# Mutating a minibinder against a LamG-like jellyroll domain

The target was a LamG-like jellyroll fold domain-containing protein from Poribacteria bacterium.

Target sequence: MRPAIAVLLMAAGISAWAVDPTVVLYMPFDDPPEGDLVRDLSIYGNHGRIIGGVKWRKDGKFGGAMEFLGNGKIEIPHSESLDLSKEMTLQIWFKTEVPQKGRFLLYKVHIGAGRNYEWGIYLTGGSKTVSMYVVDPSDQVKFVSGNGNWGDGEWHFLTGTYDGEKLRCYIDGELAGEVDWSRDVRRSEGPVVIGTWGGNFFTGMLDEARILKVALSPEQIKREYESGYETSPVDPAGDLPTMWGEIKGGGLIPR

Starting minibinder: MIVGNFRIELATDKKISESDYQSGRNLLDSILEDEYDSPENLVEILSQVANQFKLKFEDQSGEDGPSKEAAKAAAKEMIKLIEKLL

A model of the two together, with the target as the first chain:
């Protein structure tokens, strides 16, 4: 990206992460929705719509957040940018005091035969188990899980990654589980859904929903837990790229 | 074997890693401790575990469907079976 484009984006109040093409969804929930519209701040414009009981709150983890009342969801139409298969990162902050039935906090709906999901991050066991799930084109599922006490009324940060060789689940910036898997994730034109699965609706607060088409490193995820996304530029290889290098084609370009 | 009106059988001799076992164990333990999900949701979690670990898992319940107690009995049997794959 040329310097003039970066200056124009900053003048409009758009942070540098908003121009990163690896971020395919970012819903910080910092502003009240316009009617039922929830804005995606990524360059892909994957905006969502509230269906049912979802209410904006000013007292989120980072700025505002969305309160899910146990009968609502956010639905995001399919687009090619969300049609992930080979690598991904799925992220969300959540807070709940209610023991939760099994549901995806964030997932891609599968339209077709077999299971009705393609990938997602899942909360179950009365809010004691977090998981990352993927499904291949043969309806073969793979998951990785971590146990704890995630329904304790505190904010928790759930991240799932797939790098083409391993599926990993992180909670609060720490690796909770890792398994081998090296298959493409199945695809369809199904929407992304936040806050429900199979008639089970989340009750609590969600914040900072994000999807990337690359697998983040453990170090980046830990920095994001500690400092939030704005102070943790995306760095899949563990190197911290400069905004200038990314704009100029991914390498550091001397002036 | 039949457990809680489910046929549950090991259908592979392929060994699994400790990480795979722990991930399956976490979900199965969540079923054993569950007070909140419907029997149908618990059966879906069981079917996810069976799919990952190549267990034969067939619901032989009648029209009334499975009970939560049957799902928990199935979870206990699945723990035994996946342990054999370590």
């Amino acid at each position: 990206m040329r310097p003039a484009i970066a200056v124009l984006l900053m003048a409009a109040g758009i942070s540098a992460w908003a121009v990163d093409p690896t971020v395919v969804l970012y819903m910080p929930f910092d502003d009240p929705p316009e009617g039922d519209l929830v804005r995606d701040l990524s360059i892909y414009g994957n905006h969502g719509r509230i269906i049912g009981g979802v209410k904006w709150r000013k007292d989120g983890k980072f700025g505002g957040a969305m309160e899910f009342l146990g009968n609502g969801k956010i639905e995001i139409p399919h687009s090619e940018s969300l049609d992930l298969s080979k690598e991904m990162t799925l992220q969300i902050w959540f807070k709940t005091e209610v023991p939760q039935k099994g549901r995806f906090l964030l997932y891609k709906v599968h339209i077709g035969a077999g299971r009705n999901y393609e990938w997602g991050i899942y909360l179950t066991g009365g809010s004691k188990t977090v998981s990352m799930y993927v499904v291949d084109p043969s309806d073969q599922v793979k998951f990785v899980s971590g146990n704890g006490n995630w329904g304790d009324g505190e904010w928790h940060f759930l991240t799932g990654t797939y790098d083409g060789e391993k599926l990993r689940c992180y909670i609060d910036g720490e690796l909770a589980g890792e398994v081998d898997w090296s298959r493409d994730v199945r695809r369809s034109e199904g929407p992304v859904v936040i806050g429900t699965w199979g008639g089970n609706f989340f009750t609590g607060m969600l914040d900072e929903a994000r999807i990337l088409k690359v697998a983040l490193s453990p170090e980046q995820i830990k920095r994001e837990y500690e400092s939030g996304y704005e102070t943790s530029p995306v760095d899949p290889a563990g190197d911290l790229p400069t905004m200038w290098g990314e704009i100029k084609g991914g390498g550091l370009i001397p002036r | 074997m039949i457990v809680g009106n489910f046929r549950i059988e090991l259908a592979t001799d392929k060994k699994i890693s400790e990480s795979d076992y722990q991930s399956g164990r976490n979900l199965l333990d969540s079923i054993l401790e569950d007070e909140y999900d419907s029997p149908e949701n618990l059966v879906e979690i069981l079917s996810q575990v069976a799919n990952q670990f190549k267990l034969k898992f067939e619901d032989q319940s009648g029209e009334d469907g499975p009970s939560k107690e049957a799902a928990k009995a199935a979870a206990k049997e699945m723990i035994k079976l996946i342990e054999k794959l370590l």

None of these binders was made or assayed, so every structure and binding effect is a prediction.

## E44S

The first mutant put serine in place of the binder's E44, which lay against target W197 from helix 2. Computed binding fell sharply relative to the starting design, which remained the incumbent. The mutant could not be placed reliably on the target, perhaps because serine was too short to reach the tryptophan.

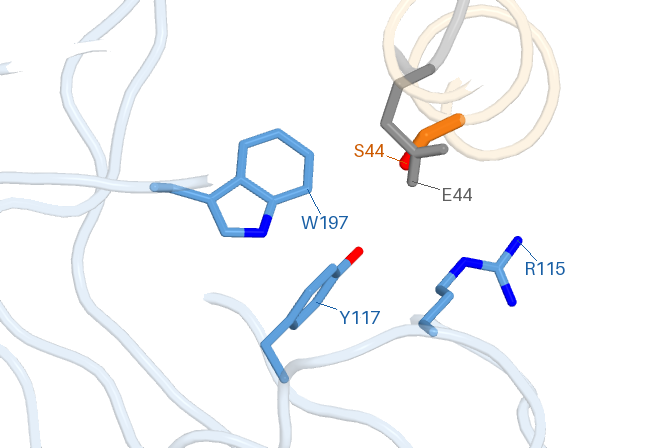
E44S near R115, Y117 and W197, with the old side chain gray, the new one orange and target residues blue. In every panel, a dashed line is a polar contact in that particular model; the description keeps to bonds found in a majority of the models.

## Q48Y and N51I

Two helix 2 amides changed together. Q48 had hydrogen-bonded to target Y117 and Y133, and N51 to target Q140 and the backbone of D139 and V141. The pair was predicted to be very damaging, and no dependable complex emerged. Isoleucine cannot form side-chain hydrogen bonds, though tyrosine's bulk could also have been responsible.

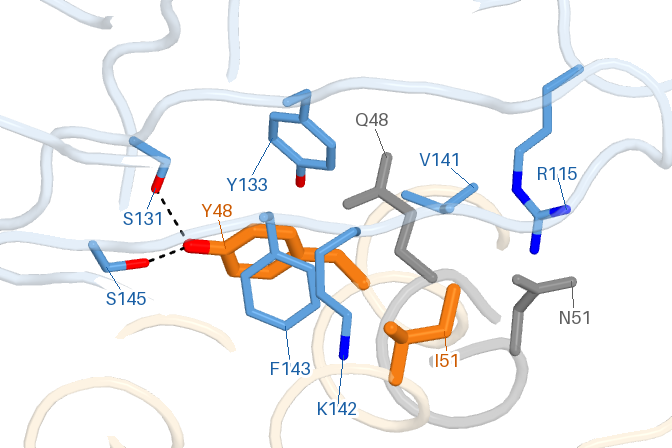
Q48Y and N51I with target R115, Y133, V141 and F143.

## S23Q and Y36M

In helix 1, S23 sat against target F143 and V144 and bonded to the S145 backbone, while the binder's loop residue Y36 touched target P99 and G126. Replacing both gave much lower predicted affinity. The binding mode became uncertain; glutamine may have crowded the target strand, but neither mutation was isolated.

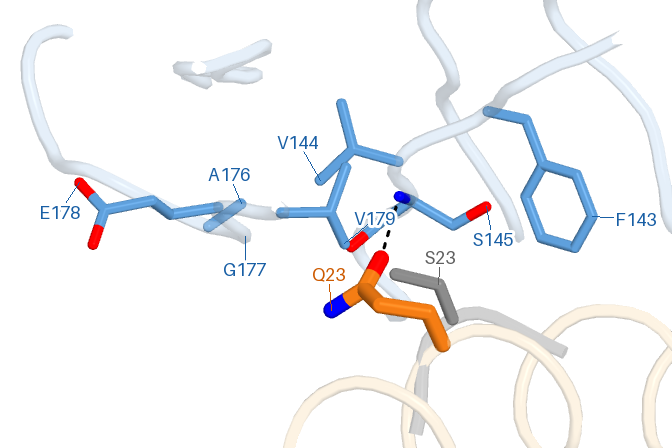
S23Q beside target F143, V144 and S145.

## D20E and Q52M

D20, in helix 1, formed a salt bridge with target K142 and touched V179. Q52, in helix 2, met target K142 and F143 and bonded to the latter's backbone. The double mutant was far inferior by the score and had no trustworthy placement. Losing the amide or lengthening the acid could each explain this.

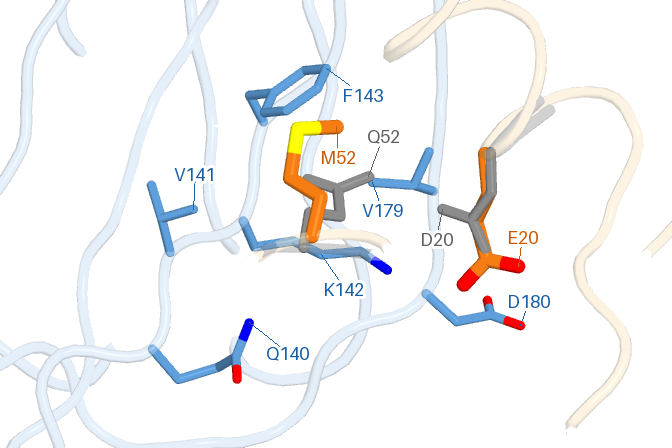
D20E and Q52M overlaid on the earlier pose, near target K142, F143 and V179.

## E44T

Threonine, small and branched, replaced the glutamate resting on target W197. This was predicted to diminish binding greatly, leaving the complex unresolved. Short reach was again a possible cause, along with threonine's poor fit in helices.

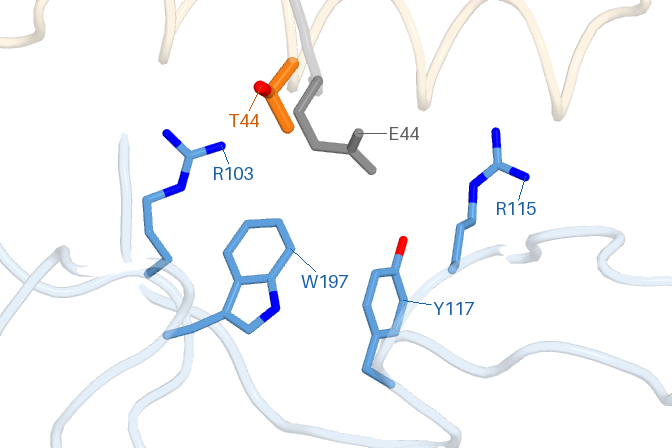
E44T with target R115, Y117 and W197.

## N26D

The binder's N26, in helix 1, hydrogen-bonded to target N147 and the S145 backbone. With aspartate there, computed binding dropped steeply, and no convincing arrangement was found. Aspartate has nearly the same shape but is charged and lacks a side-chain hydrogen-bond donor, suggesting that the neutral amide mattered.

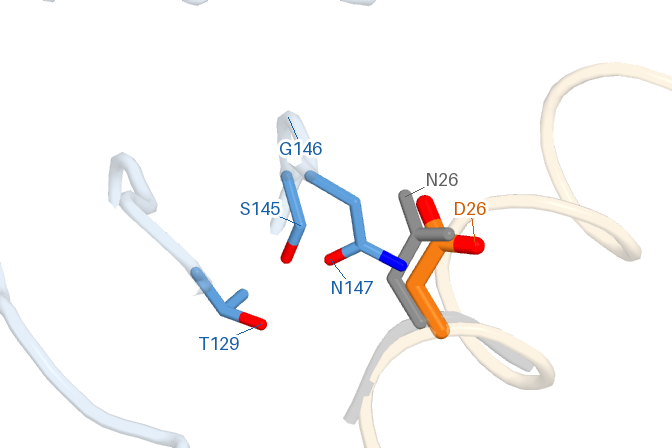
N26D next to target S145, G146 and N147.

## N41F

Phenylalanine replaced N41 of helix 2, which had hydrogen-bonded to target N200. The mutation was predicted to boost binding, and this mutant became the incumbent. The ring lay against target G102, W197 and N200, and this broader contact probably outweighed the lost bond. Elsewhere, binder S23 and N26 gained hydrogen bonds to target S145 and binder S30 reached target T124, while binder S47 lost a bond to target R115.

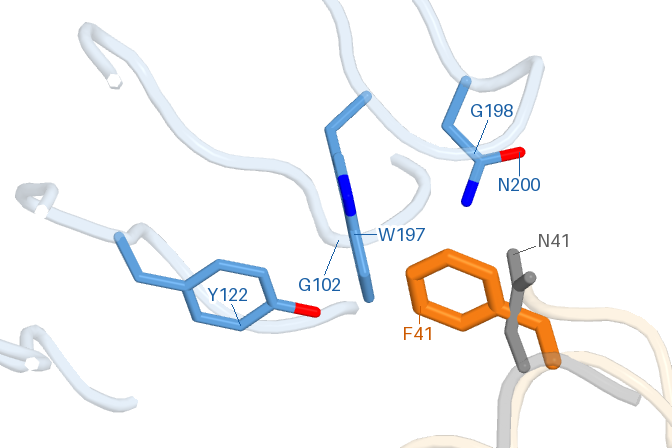
N41F among target G102, Y122, W197 and N200.

## Q48F and K54N

The incumbent's Q48 touched and hydrogen-bonded to target Y117 and Y133, and its loop residue K54 bonded to target Q140. Mutating both made predicted affinity far lower, with no reliable binding geometry. As with Q48Y, a rigid ring may have suited position 48 poorly, but both rings came with a second mutation.

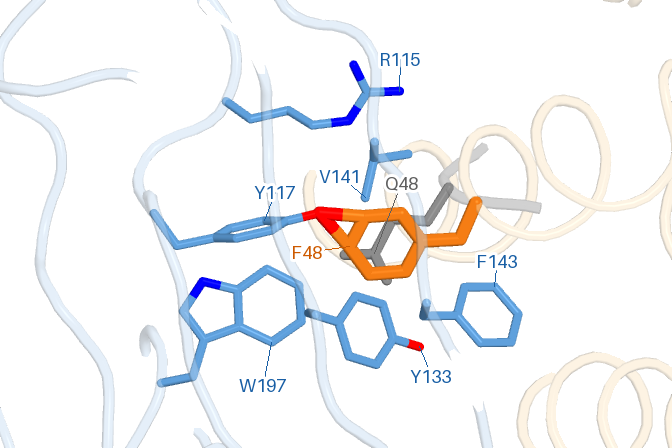
Q48F with target Y117, Y133 and F143.

## E44L

With F41 in place, leucine was substituted for E44, still in contact with target W197. The mutant was markedly inferior by the score and was not kept. Its position on the target was uncertain, and the contacts did not explain why, since leucine ordinarily suits an aromatic neighbor.

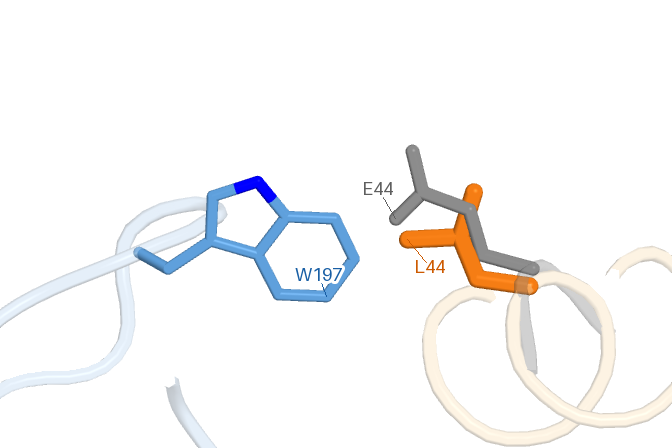
E44L superimposed on the earlier pose, beside target W197.

## Y36E and E44L

This mutant combined leucine at 44, opposite target W197, with glutamate in place of Y36, which had touched target P99, Q100, K101 and G126. Computed binding went up, and both mutations joined F41 in the incumbent.

L44 nestled against target F104, Y117 and W197, an aromatic patch suited to a nonpolar side chain. E36 kept contact with target P99 through K101, where the lysine may have favored an acid. Binder D37 traded a hydrogen bond to target N200 for a salt bridge with R103, binder S38 took up a bond to N200, and binder Q48 lost its bond to target Y133.

Given the result for E44L alone, Y36E plausibly adjusted the loop so that leucine could settle in. Y36E was never tried by itself.

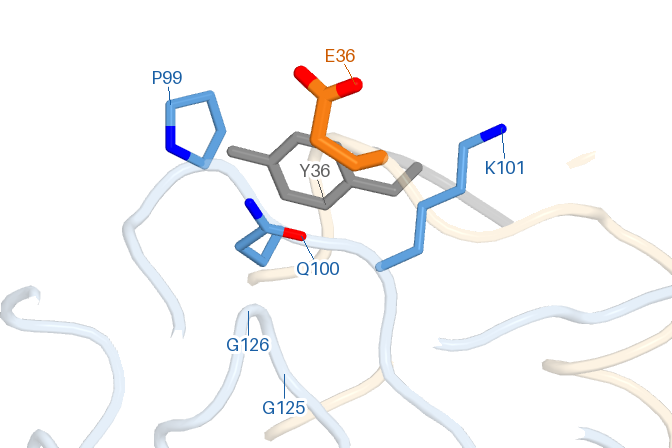
Y36E alongside target P99, Q100 and K101.

## S23Y

Tyrosine replaced the small helix 1 serine lying along target F143, V144 and S145. The change was predicted to be severely damaging and yielded no credible complex. Together with the mutant containing S23Q, it suggested little spare room between helix and strand.

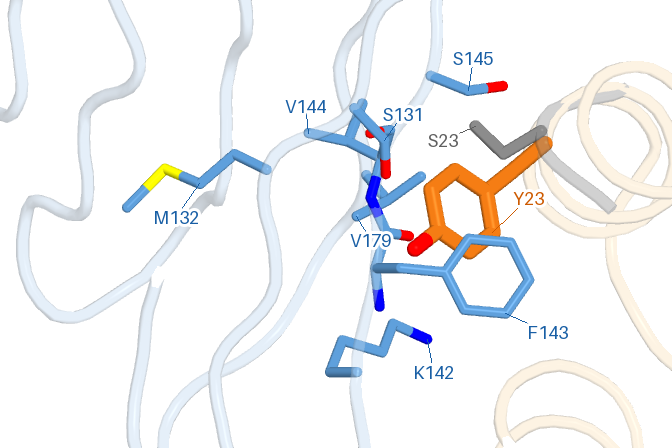
S23Y overlaid on the earlier pose, with target F143, V144 and S145.

## N51Q

This mutation added one methylene to N51, which bonded to target D139, Q140 and V141. Predicted affinity was much lower. Glutamine still touched target R115, Q140 and V141, but lost the bond to the V141 backbone and the one from its own backbone to Q140. The network apparently depended on asparagine's exact length.

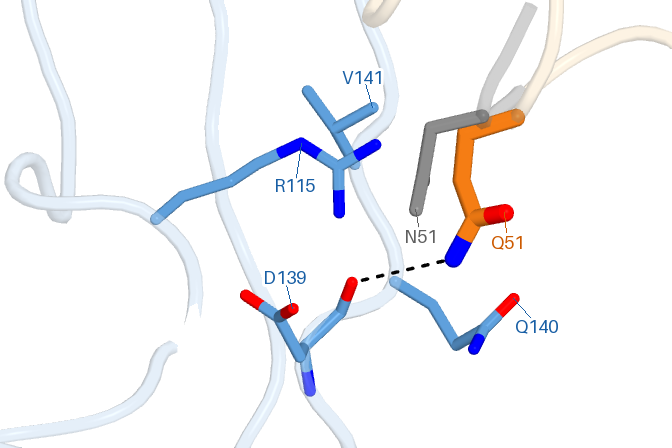
N51Q with target R115, D139, Q140 and V141.

## N26Q and N51F

Two binder asparagines were exchanged: N26, bonded to target S145 and N147, and N51, bonded to target D139 through V141. Computed binding went far down, and the binder found no clear seat. Removing the amide at 51 was a plausible cause, although the longer side chain at 26 may have contributed.

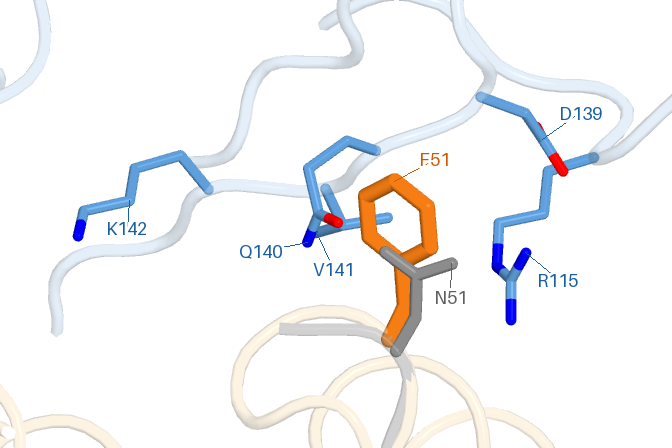
N51F laid onto the earlier pose, near target D139, Q140 and V141.

## F41Y

A hydroxyl was added to F41, which now contacted target G102, R103 and N200. The mutation was predicted to be tolerated, with essentially no change, so the incumbent stayed. Tyrosine kept the G102 and N200 contacts but not R103, implying that the ring itself mattered most.

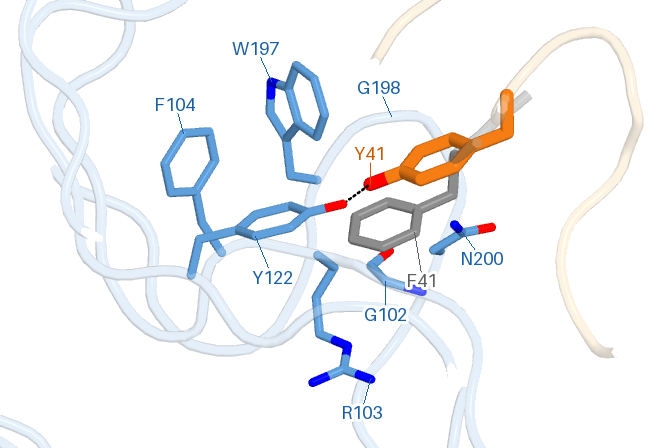
F41Y among target G102, R103, W197 and N200.

## I45S

The binder's I45, in helix 2, leaned on target T124. Serine there was predicted to diminish binding drastically, and the modelled placement became unreliable. The small polar group probably left a gap where isoleucine had supplied nonpolar bulk.

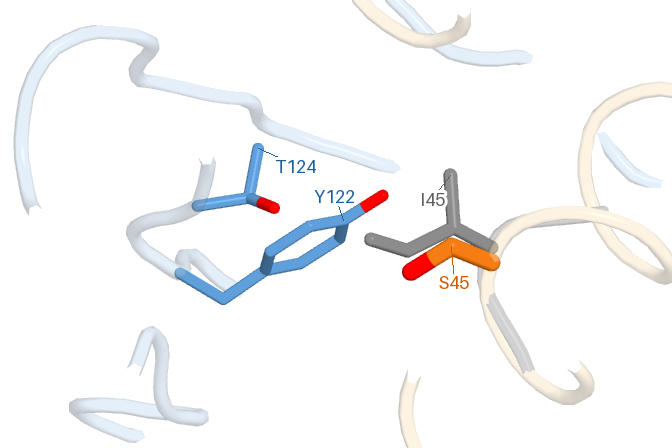
I45S superimposed on the earlier pose, by target Y122 and T124.

## E36D and E40Y

E36, touching target P99, Q100 and K101, was shortened, while E40 of helix 2, which only grazed target W197, became tyrosine. Predicted affinity was about level, and neither mutation was retained. D36 touched only K101, and Y40 remained peripheral. An acid near the lysine may have sufficed, though opposing effects could have cancelled.

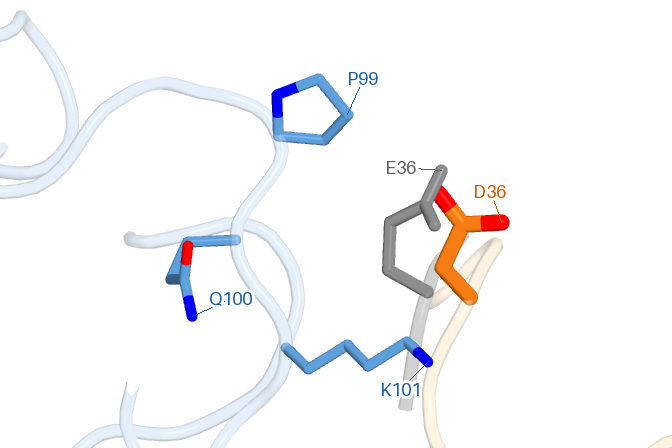
E36D beside target P99, Q100 and K101.

## F41E

Glutamate replaced the ring resting on target G102, R103 and N200. By the score, this mutant was far inferior to the incumbent. E41 hydrogen-bonded to N200 but lost the ring's packing, and binder S23 and N26 lost bonds to target S145. As with the original asparagine, a polar bond seemed a poor substitute for aromatic surface.

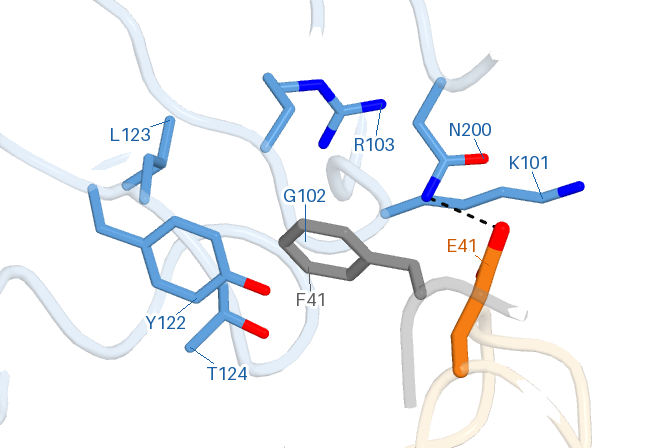
F41E with target G102, R103 and N200.

## The resulting design

The best design carried Y36E, N41F and E44L. It was far superior to the start by the score, and its interface was predicted with confidence.

Final sequence: MIVGNFRIELATDKKISESDYQSGRNLLDSILEDEEDSPEFLVLILSQVANQFKLKFEDQSGEDGPSKEAAKAAAKEMIKLIEKLL

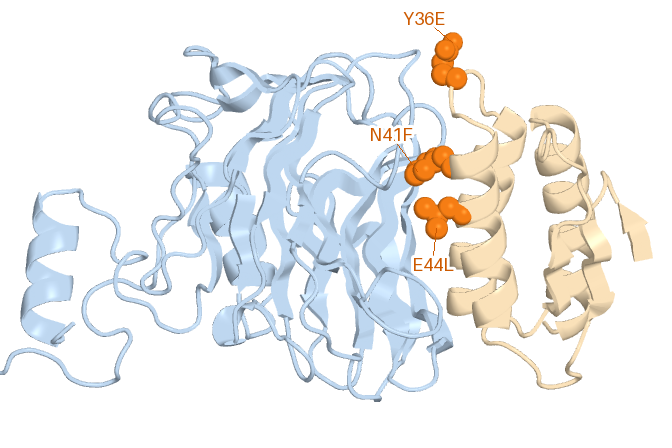
The whole final complex, with the target pale blue, the binder pale orange and the side chains of Y36E, N41F and E44L as orange spheres.

## What this target wants from a binder

Along target D139 to N147, the predictions favored closely fitted polar side chains: a small serine at binder position 23 and asparagines at 26 and 51. They also favored keeping binder D20, Q48, Q52 and K54, although these were changed only in pairs.

Around target G102, T124 and W197, they favored nonpolar surface: phenylalanine or tyrosine at binder position 41, isoleucine at 45, and leucine at 44, the last only when accompanied by an acid at 36.

The predictions argued against bulk at 23, an acid at 26 or 41, small polar residues at 44 or 45, and even a slightly longer amide at 51.